Side-chain changes in a minibinder designed against a fungal 3-dehydroquinate dehydratase

A methionine on one of the target's helices lay at the centre of the binding site, in a nonpolar patch bordered by acidic side chains. The target was 3-dehydroquinate dehydratase from Basidiomycota, and the binder was a 63-residue minibinder. All structures and effects on binding described here came from computation rather than experiment.

Target sequence: MTITWLPEVVQPIDGVKNTPQLDTVLLLRGAGHNLAQEIPEGTNDADLTPVQAIERDTAVFAESLGLKLVAAQSNIEGNLINHLHAARQYGAVVFSPGAYCFSSWSLYDAVAAIKTPVIEVHINNWHAKNDNRKSVMAAVCAGVIVGCGPVGYQMALLRAKELIDEKKRETKH

Starting design: HSDQQYDVHVRREVNGKPVPPYTVRFLRESAEILRDRLIRLAERYGWQNLTVEIRPYDPADAS

In the starting model, the binder's second strand lay across target Met155. Its helix ran from target Glu162, past Leu158, Phe61 and Val151, to Asp57 and a nearby loop. Each variant was made from the best design so far and compared with it.

The first variant changed binder Ile33 to Val, at a helix position that rested against target Phe61 and Leu158. It was a poorer predicted binder, and its placement on the target was uncertain. Valine is one carbon shorter and may have filled the space between these nonpolar side chains less well.

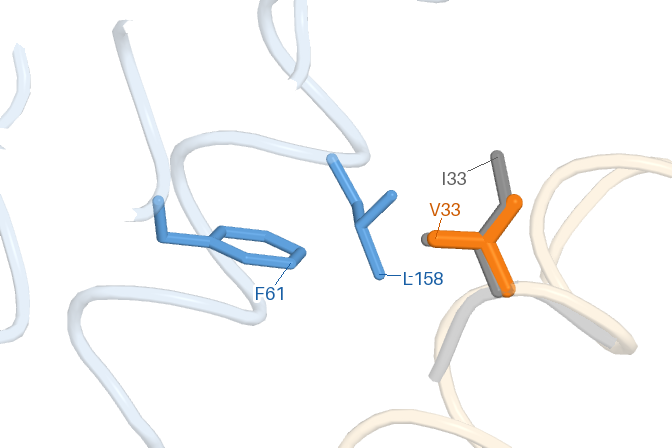
Binder Ile33 to Val beside target Phe61 and Leu158, with the old side chain in gray, the new one in orange and target residues in blue. The close-ups each come from a single predicted structure, whose polar contacts are dashed; some don't hold up in repeat predictions, and the text doesn't count them.

One helical turn along, binder Arg37 was changed to Met. The arginine lay against target Phe61 and formed hydrogen bonds to Gln154 and the backbone of Asp57. Predicted affinity was far lower, and no reliable complex emerged. Methionine offers a long nonpolar chain but cannot donate hydrogen bonds, suggesting that the polar tip mattered.

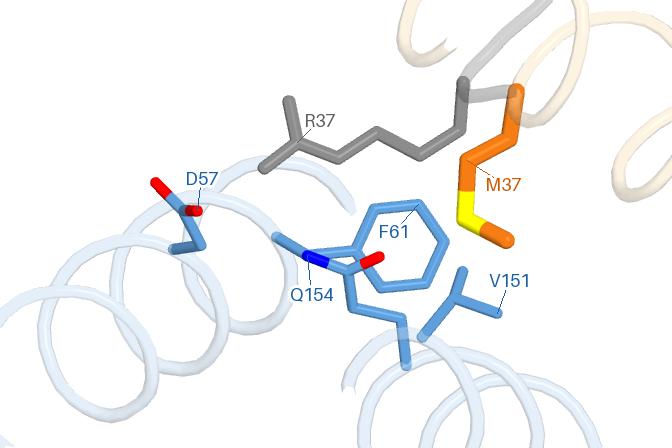
Binder Arg37 to Met, with target Asp57, Phe61, Val151 and Gln154.

Binder Leu34, a helix residue touching target Met155, was next changed to Asn. The variant scored below the starting design and had no well-defined binding position. An amide is costly to bury without hydrogen-bond partners, which probably made it a poor match for the methionine.

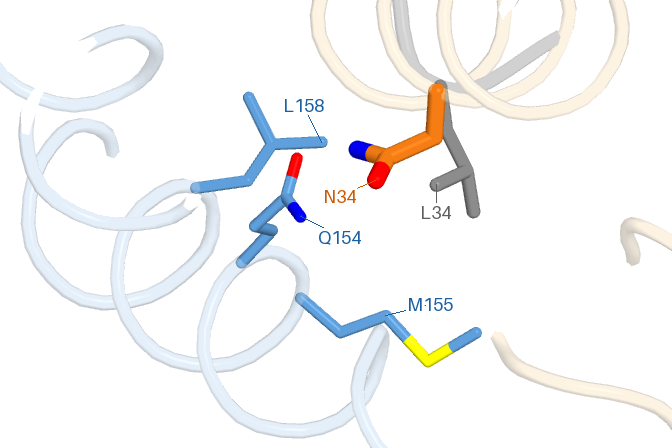
Binder Leu34 to Asn, overlaid on the earlier pose, with target Gln154, Met155 and Leu158.

Near the end of the helix, binder Glu43, which only grazed target Asn44, was changed to Gln. This gave a better predicted binder and was carried forward. The glutamine made no lasting contact with the target, so contacts did not explain the gain, although removing a negative charge near an acidic site may have helped.

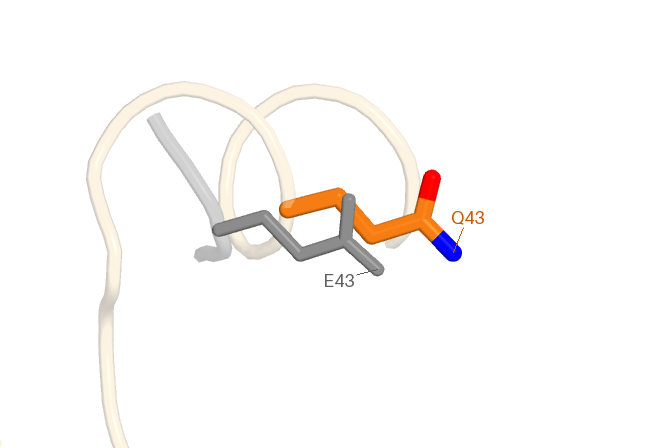
Binder Glu43 to Gln, with no target residue near enough to draw.

The next variant combined binder Phe26 to Ile with Leu34 to Val. Phe26, on the second strand, covered target Met155, Leu158 and Arg159, while Leu34 met Met155 from the helix. The pair was predicted to be strongly deleterious and left the binding mode unresolved. Smaller, β-branched side chains probably loosened the packing around the methionine, but their effects could not be separated.

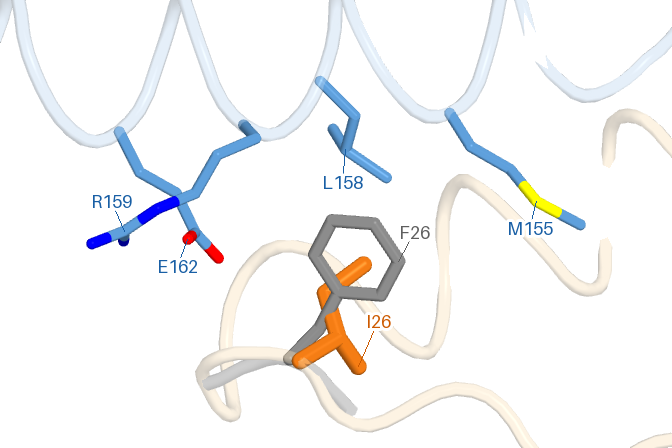
Binder Phe26 to Ile, overlaid on the earlier pose, with target Met155, Leu158, Arg159 and Glu162.

Binder Arg37, which bridged target Asp57, Phe61 and Gln154, was then changed to Gly. The variant scored far below the best design so far and could not be placed reliably. Glycine removes the whole side chain and tends to destabilise helices, and either effect could have contributed.

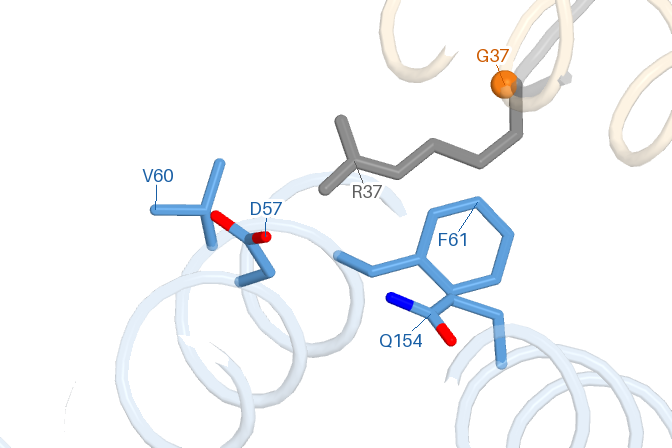
Binder Arg37 to Gly, with target Asp57, Val60, Phe61 and Gln154.

Binder Arg12 to Lys was tried together with Leu41 to Gly. Arg12, in a loop, brushed target Glu41, and Leu41, in the helix, sat against target Val151. Predicted affinity was much lower, with no dependable bound arrangement. Since lysine preserves the charge, loss of the leucine seemed the likelier cause, though neither change was tested alone.

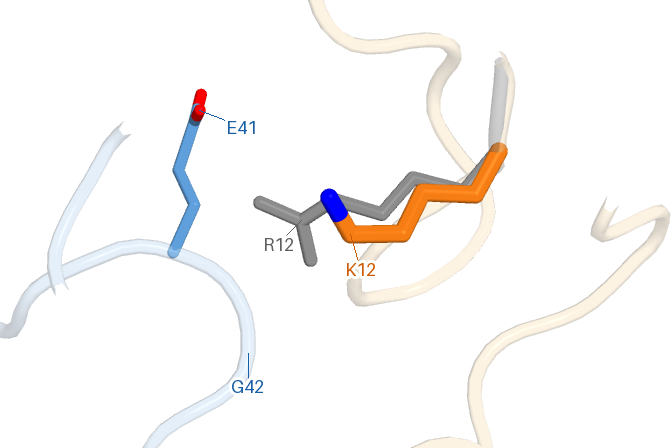
Binder Arg12 to Lys, overlaid on the earlier pose, with target Glu41 and Gly42.

At the end of the helix, binder Tyr45 was changed to Leu. The tyrosine nestled against target Gly42, Thr43 and Asp57, with hydrogen bonds to Arg56 and Asp57. The result was a far poorer predicted binder whose position remained uncertain. Leucine lacks both the ring and the hydroxyl that appeared to suit this polar corner.

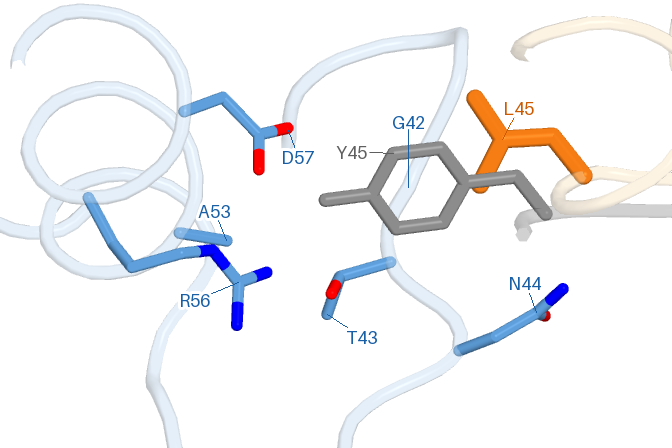
Binder Tyr45 to Leu, with target Gly42, Thr43, Asn44, Ala53, Arg56 and Asp57.

Changing the neighbouring binder Arg44 to Glu reversed a charge that formed a salt bridge with target Asp57 but also lay near the positive Arg56. The change was predicted to be about neutral and was not kept. The glutamate made a backbone hydrogen bond with target Asn44 and sat close to the negative Asp57. With opposite target charges side by side, one repulsion may simply have replaced another.

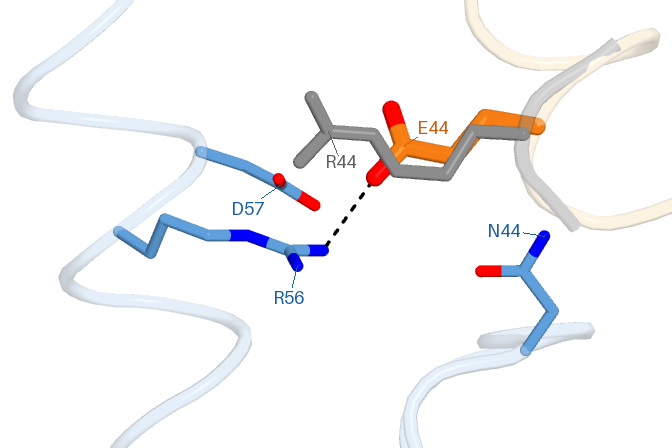
Binder Arg44 to Glu, with target Asn44, Arg56 and Asp57.

At the binder's N terminus, His1, which had no persistent contact with the target, was changed to Met. The variant scored above the best design so far, and Met1 was retained alongside Gln43. The methionine made no stable contact either, so the interface offered no explanation.

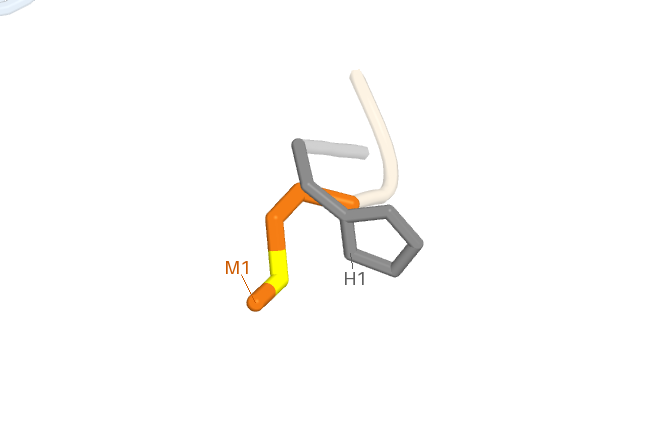
Binder His1 to Met, with no target residue within drawing range.

Binder Phe26 to Met was then paired with Tyr45 to Trp. Phe26 contacted target Met155, Leu158, Arg159 and Glu162, while Tyr45 lay along the target loop from Gly42 to Asn44 and hydrogen-bonded to Arg56 and Asp57. Predicted affinity was far lower, and no trustworthy complex was obtained. Flexible methionine may have replaced the flat ring poorly, or the bulkier tryptophan, which has no hydroxyl, may have fitted badly beside the loop.

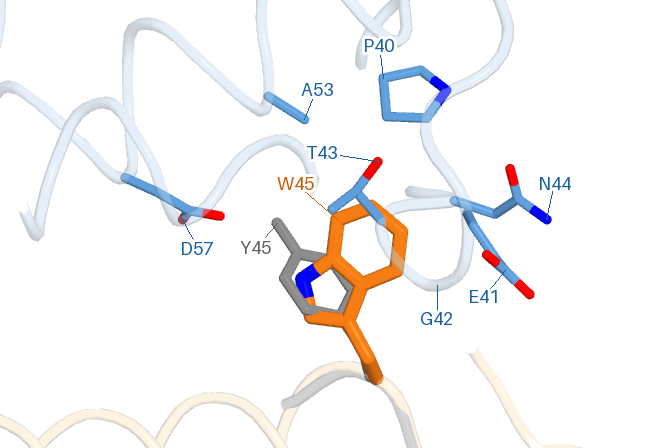
Binder Tyr45 to Trp, overlaid on the earlier pose, with target Pro40 through Asn44, Ala53 and Asp57.

On the second strand, binder Tyr22, which leaned on target Cys148 and Met155, was changed to Phe. The variant scored about level with the best design so far and was set aside. Phenylalanine kept those contacts and also reached target Val151, suggesting that the hydroxyl contributed little here.

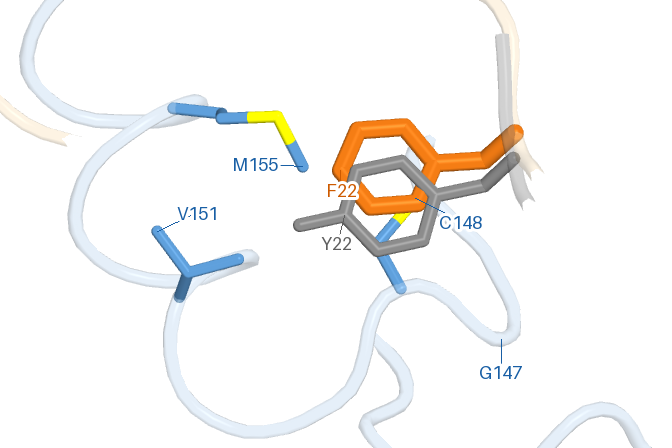
Binder Tyr22 to Phe, with target Gly147, Cys148, Val151 and Met155.

Early in the helix, binder Ser30 was changed to Asp. The serine fitted against target Leu158 and Glu162 and hydrogen-bonded to the latter. The change was predicted to be highly deleterious, leaving no clear binding mode. Aspartate would replace a hydrogen-bond donor with a negative charge beside the glutamate, a likely source of repulsion.

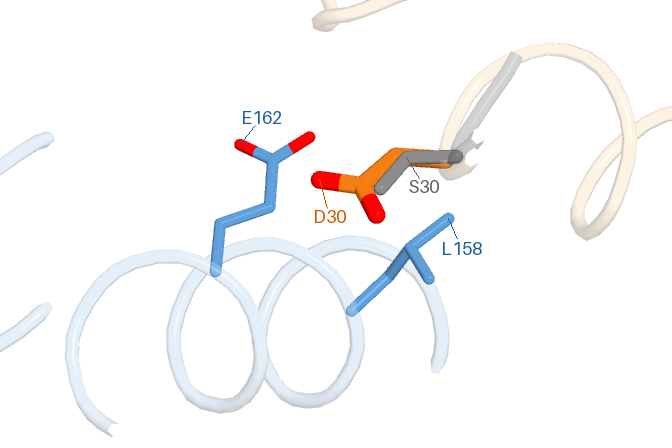
Binder Ser30 to Asp, overlaid on the earlier pose, with target Leu158 and Glu162.

Another variant changed binder Ser30 to Lys and Leu38 to Phe, altering both the serine beside target Glu162 and a helix contact with target Val151. It was a much poorer predicted binder and could not be positioned with confidence. Lysine complements glutamate in charge but may have been too long for this spot, and phenylalanine may have crowded the valine. Either change could have been responsible.

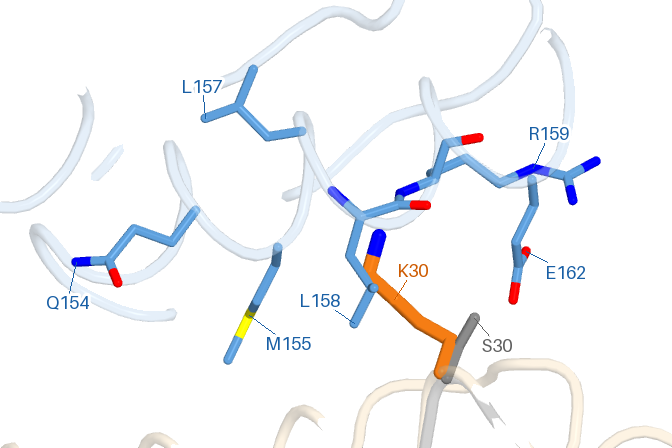
Binder Ser30 to Lys, overlaid on the earlier pose, with target residues including Met155, Leu158, Arg159 and Glu162.

Binder Tyr22 to Val was combined with Arg44 to Met. Tyr22 touched target Cys148 and Met155, and Arg44, in the model at this stage, lay near target Arg56 without its earlier salt bridge. Predicted affinity was higher, and both changes were carried forward. Val22 kept the contact with target Cys148, while Met44 only skimmed target Asn44, Arg56 and Asp57. An uncharged residue may have avoided the repulsion that both arginine and glutamate faced, and valine generally suits a strand, but the gain could not be assigned to either alone.

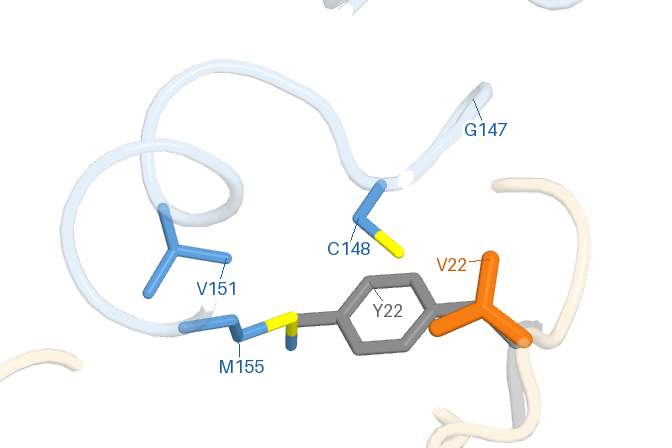
Binder Tyr22 to Val, with target Gly147, Cys148, Val151 and Met155.

Binder Arg37, still lying on target Phe61 and bonded to Gln154 and the Asp57 backbone, was changed to Ile. This variant scored far below the best design so far, and its bound position was doubtful. Like methionine and glycine, isoleucine has no side-chain donor, which again pointed to a need for hydrogen bonding.

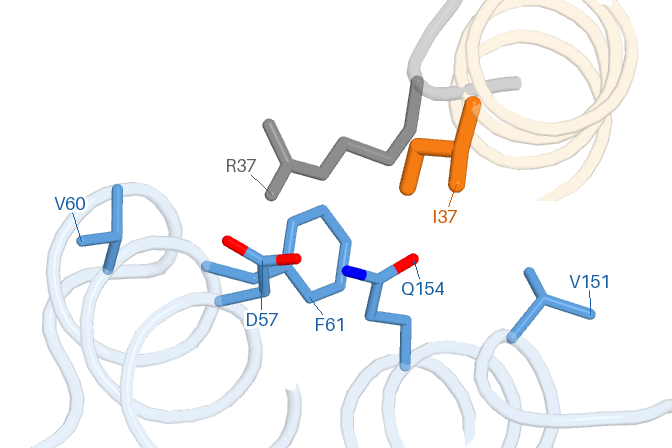
Binder Arg37 to Ile, with target Asp57, Val60, Phe61, Val151 and Gln154.

Binder Val22 to Gln and Tyr45 to Gln were made together. Val22 touched target Cys148, and Tyr45 rested on target Thr43 and Asp57 while hydrogen-bonding to Arg56 and Asp57. The combination was predicted to be strongly deleterious. Gln22 stayed against target Cys148 and gained a hydrogen bond to the Gly147 backbone, but Gln45 kept only the bond to target Asp57, and binder Trp47 lost its contact with target Glu41. Looser packing at the helix end was a plausible cause, although a cost at position 22 could not be excluded.

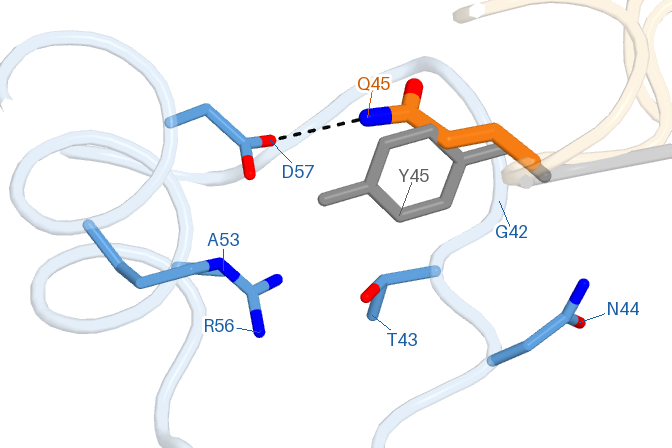
Binder Tyr45 to Gln, with target Gly42, Thr43, Asn44, Ala53, Arg56 and Asp57.

Binder Arg37, with its contacts to target Asp57, Phe61 and Gln154, was also changed to Gln. Predicted affinity was about unchanged, and arginine was retained. Glutamine lost the bond to the target's Asp57 backbone but still lay against Phe61 and hydrogen-bonded to Gln154. Set beside the other replacements, this suggested that reaching Gln154 with a polar group mattered more than positive charge.

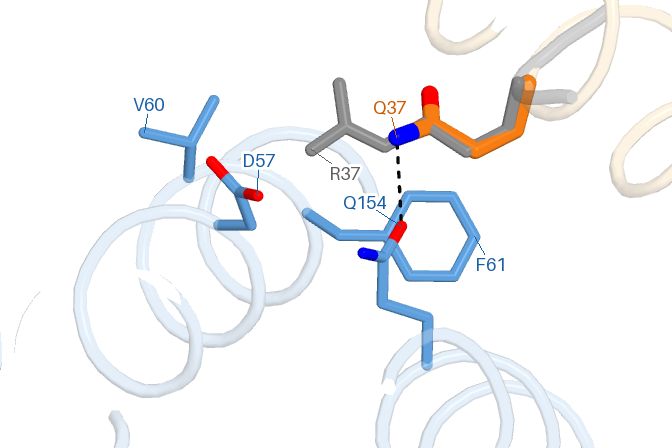
Binder Arg37 to Gln, with target Asp57, Val60, Phe61 and Gln154.

The best design overall carried His1 to Met, Tyr22 to Val, Glu43 to Gln and Arg44 to Met. It was a far better predicted binder than the starting design, and its interface was modelled with confidence. At the edge of that interface, binder Arg12 formed a salt bridge with target Glu41, against which binder Val14 and Trp47 also rested.

Final design: MSDQQYDVHVRREVNGKPVPPVTVRFLRESAEILRDRLIRLAQMYGWQNLTVEIRPYDPADAS

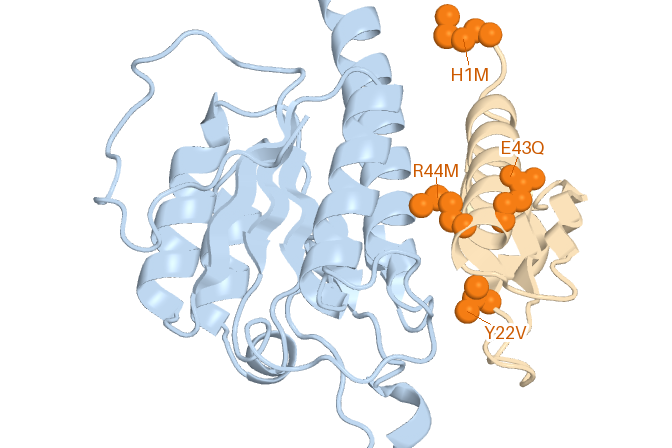
The final complex, with the target in pale blue, the binder in pale orange and side chains that differ from the start as orange spheres.

Taken together, the predictions favored keeping a closely fitted nonpolar centre, with binder Phe26 and Leu34 on target Met155, Ile33 against target Phe61 and Leu158, and Leu38 and Leu41 on target Val151. Variants that shortened or reshaped these side chains, or made them polar, all scored lower, though positions 26, 38 and 41 were changed only in combination. Around that centre, the predictions favored a small hydrogen-bond donor at binder position 30 facing target Glu162, arginine or glutamine at 37 reaching target Gln154, and tyrosine at 45 for both packing and hydrogen bonds near target Arg56 and Asp57. They disfavored an acid at 30, a nonpolar residue or glycine at 37, and loss of the tyrosine at 45. The room for predicted improvement lay at the binder's periphery, where position 22 accepted aromatic or smaller nonpolar residues and the best design carried uncharged side chains at 43 and 44.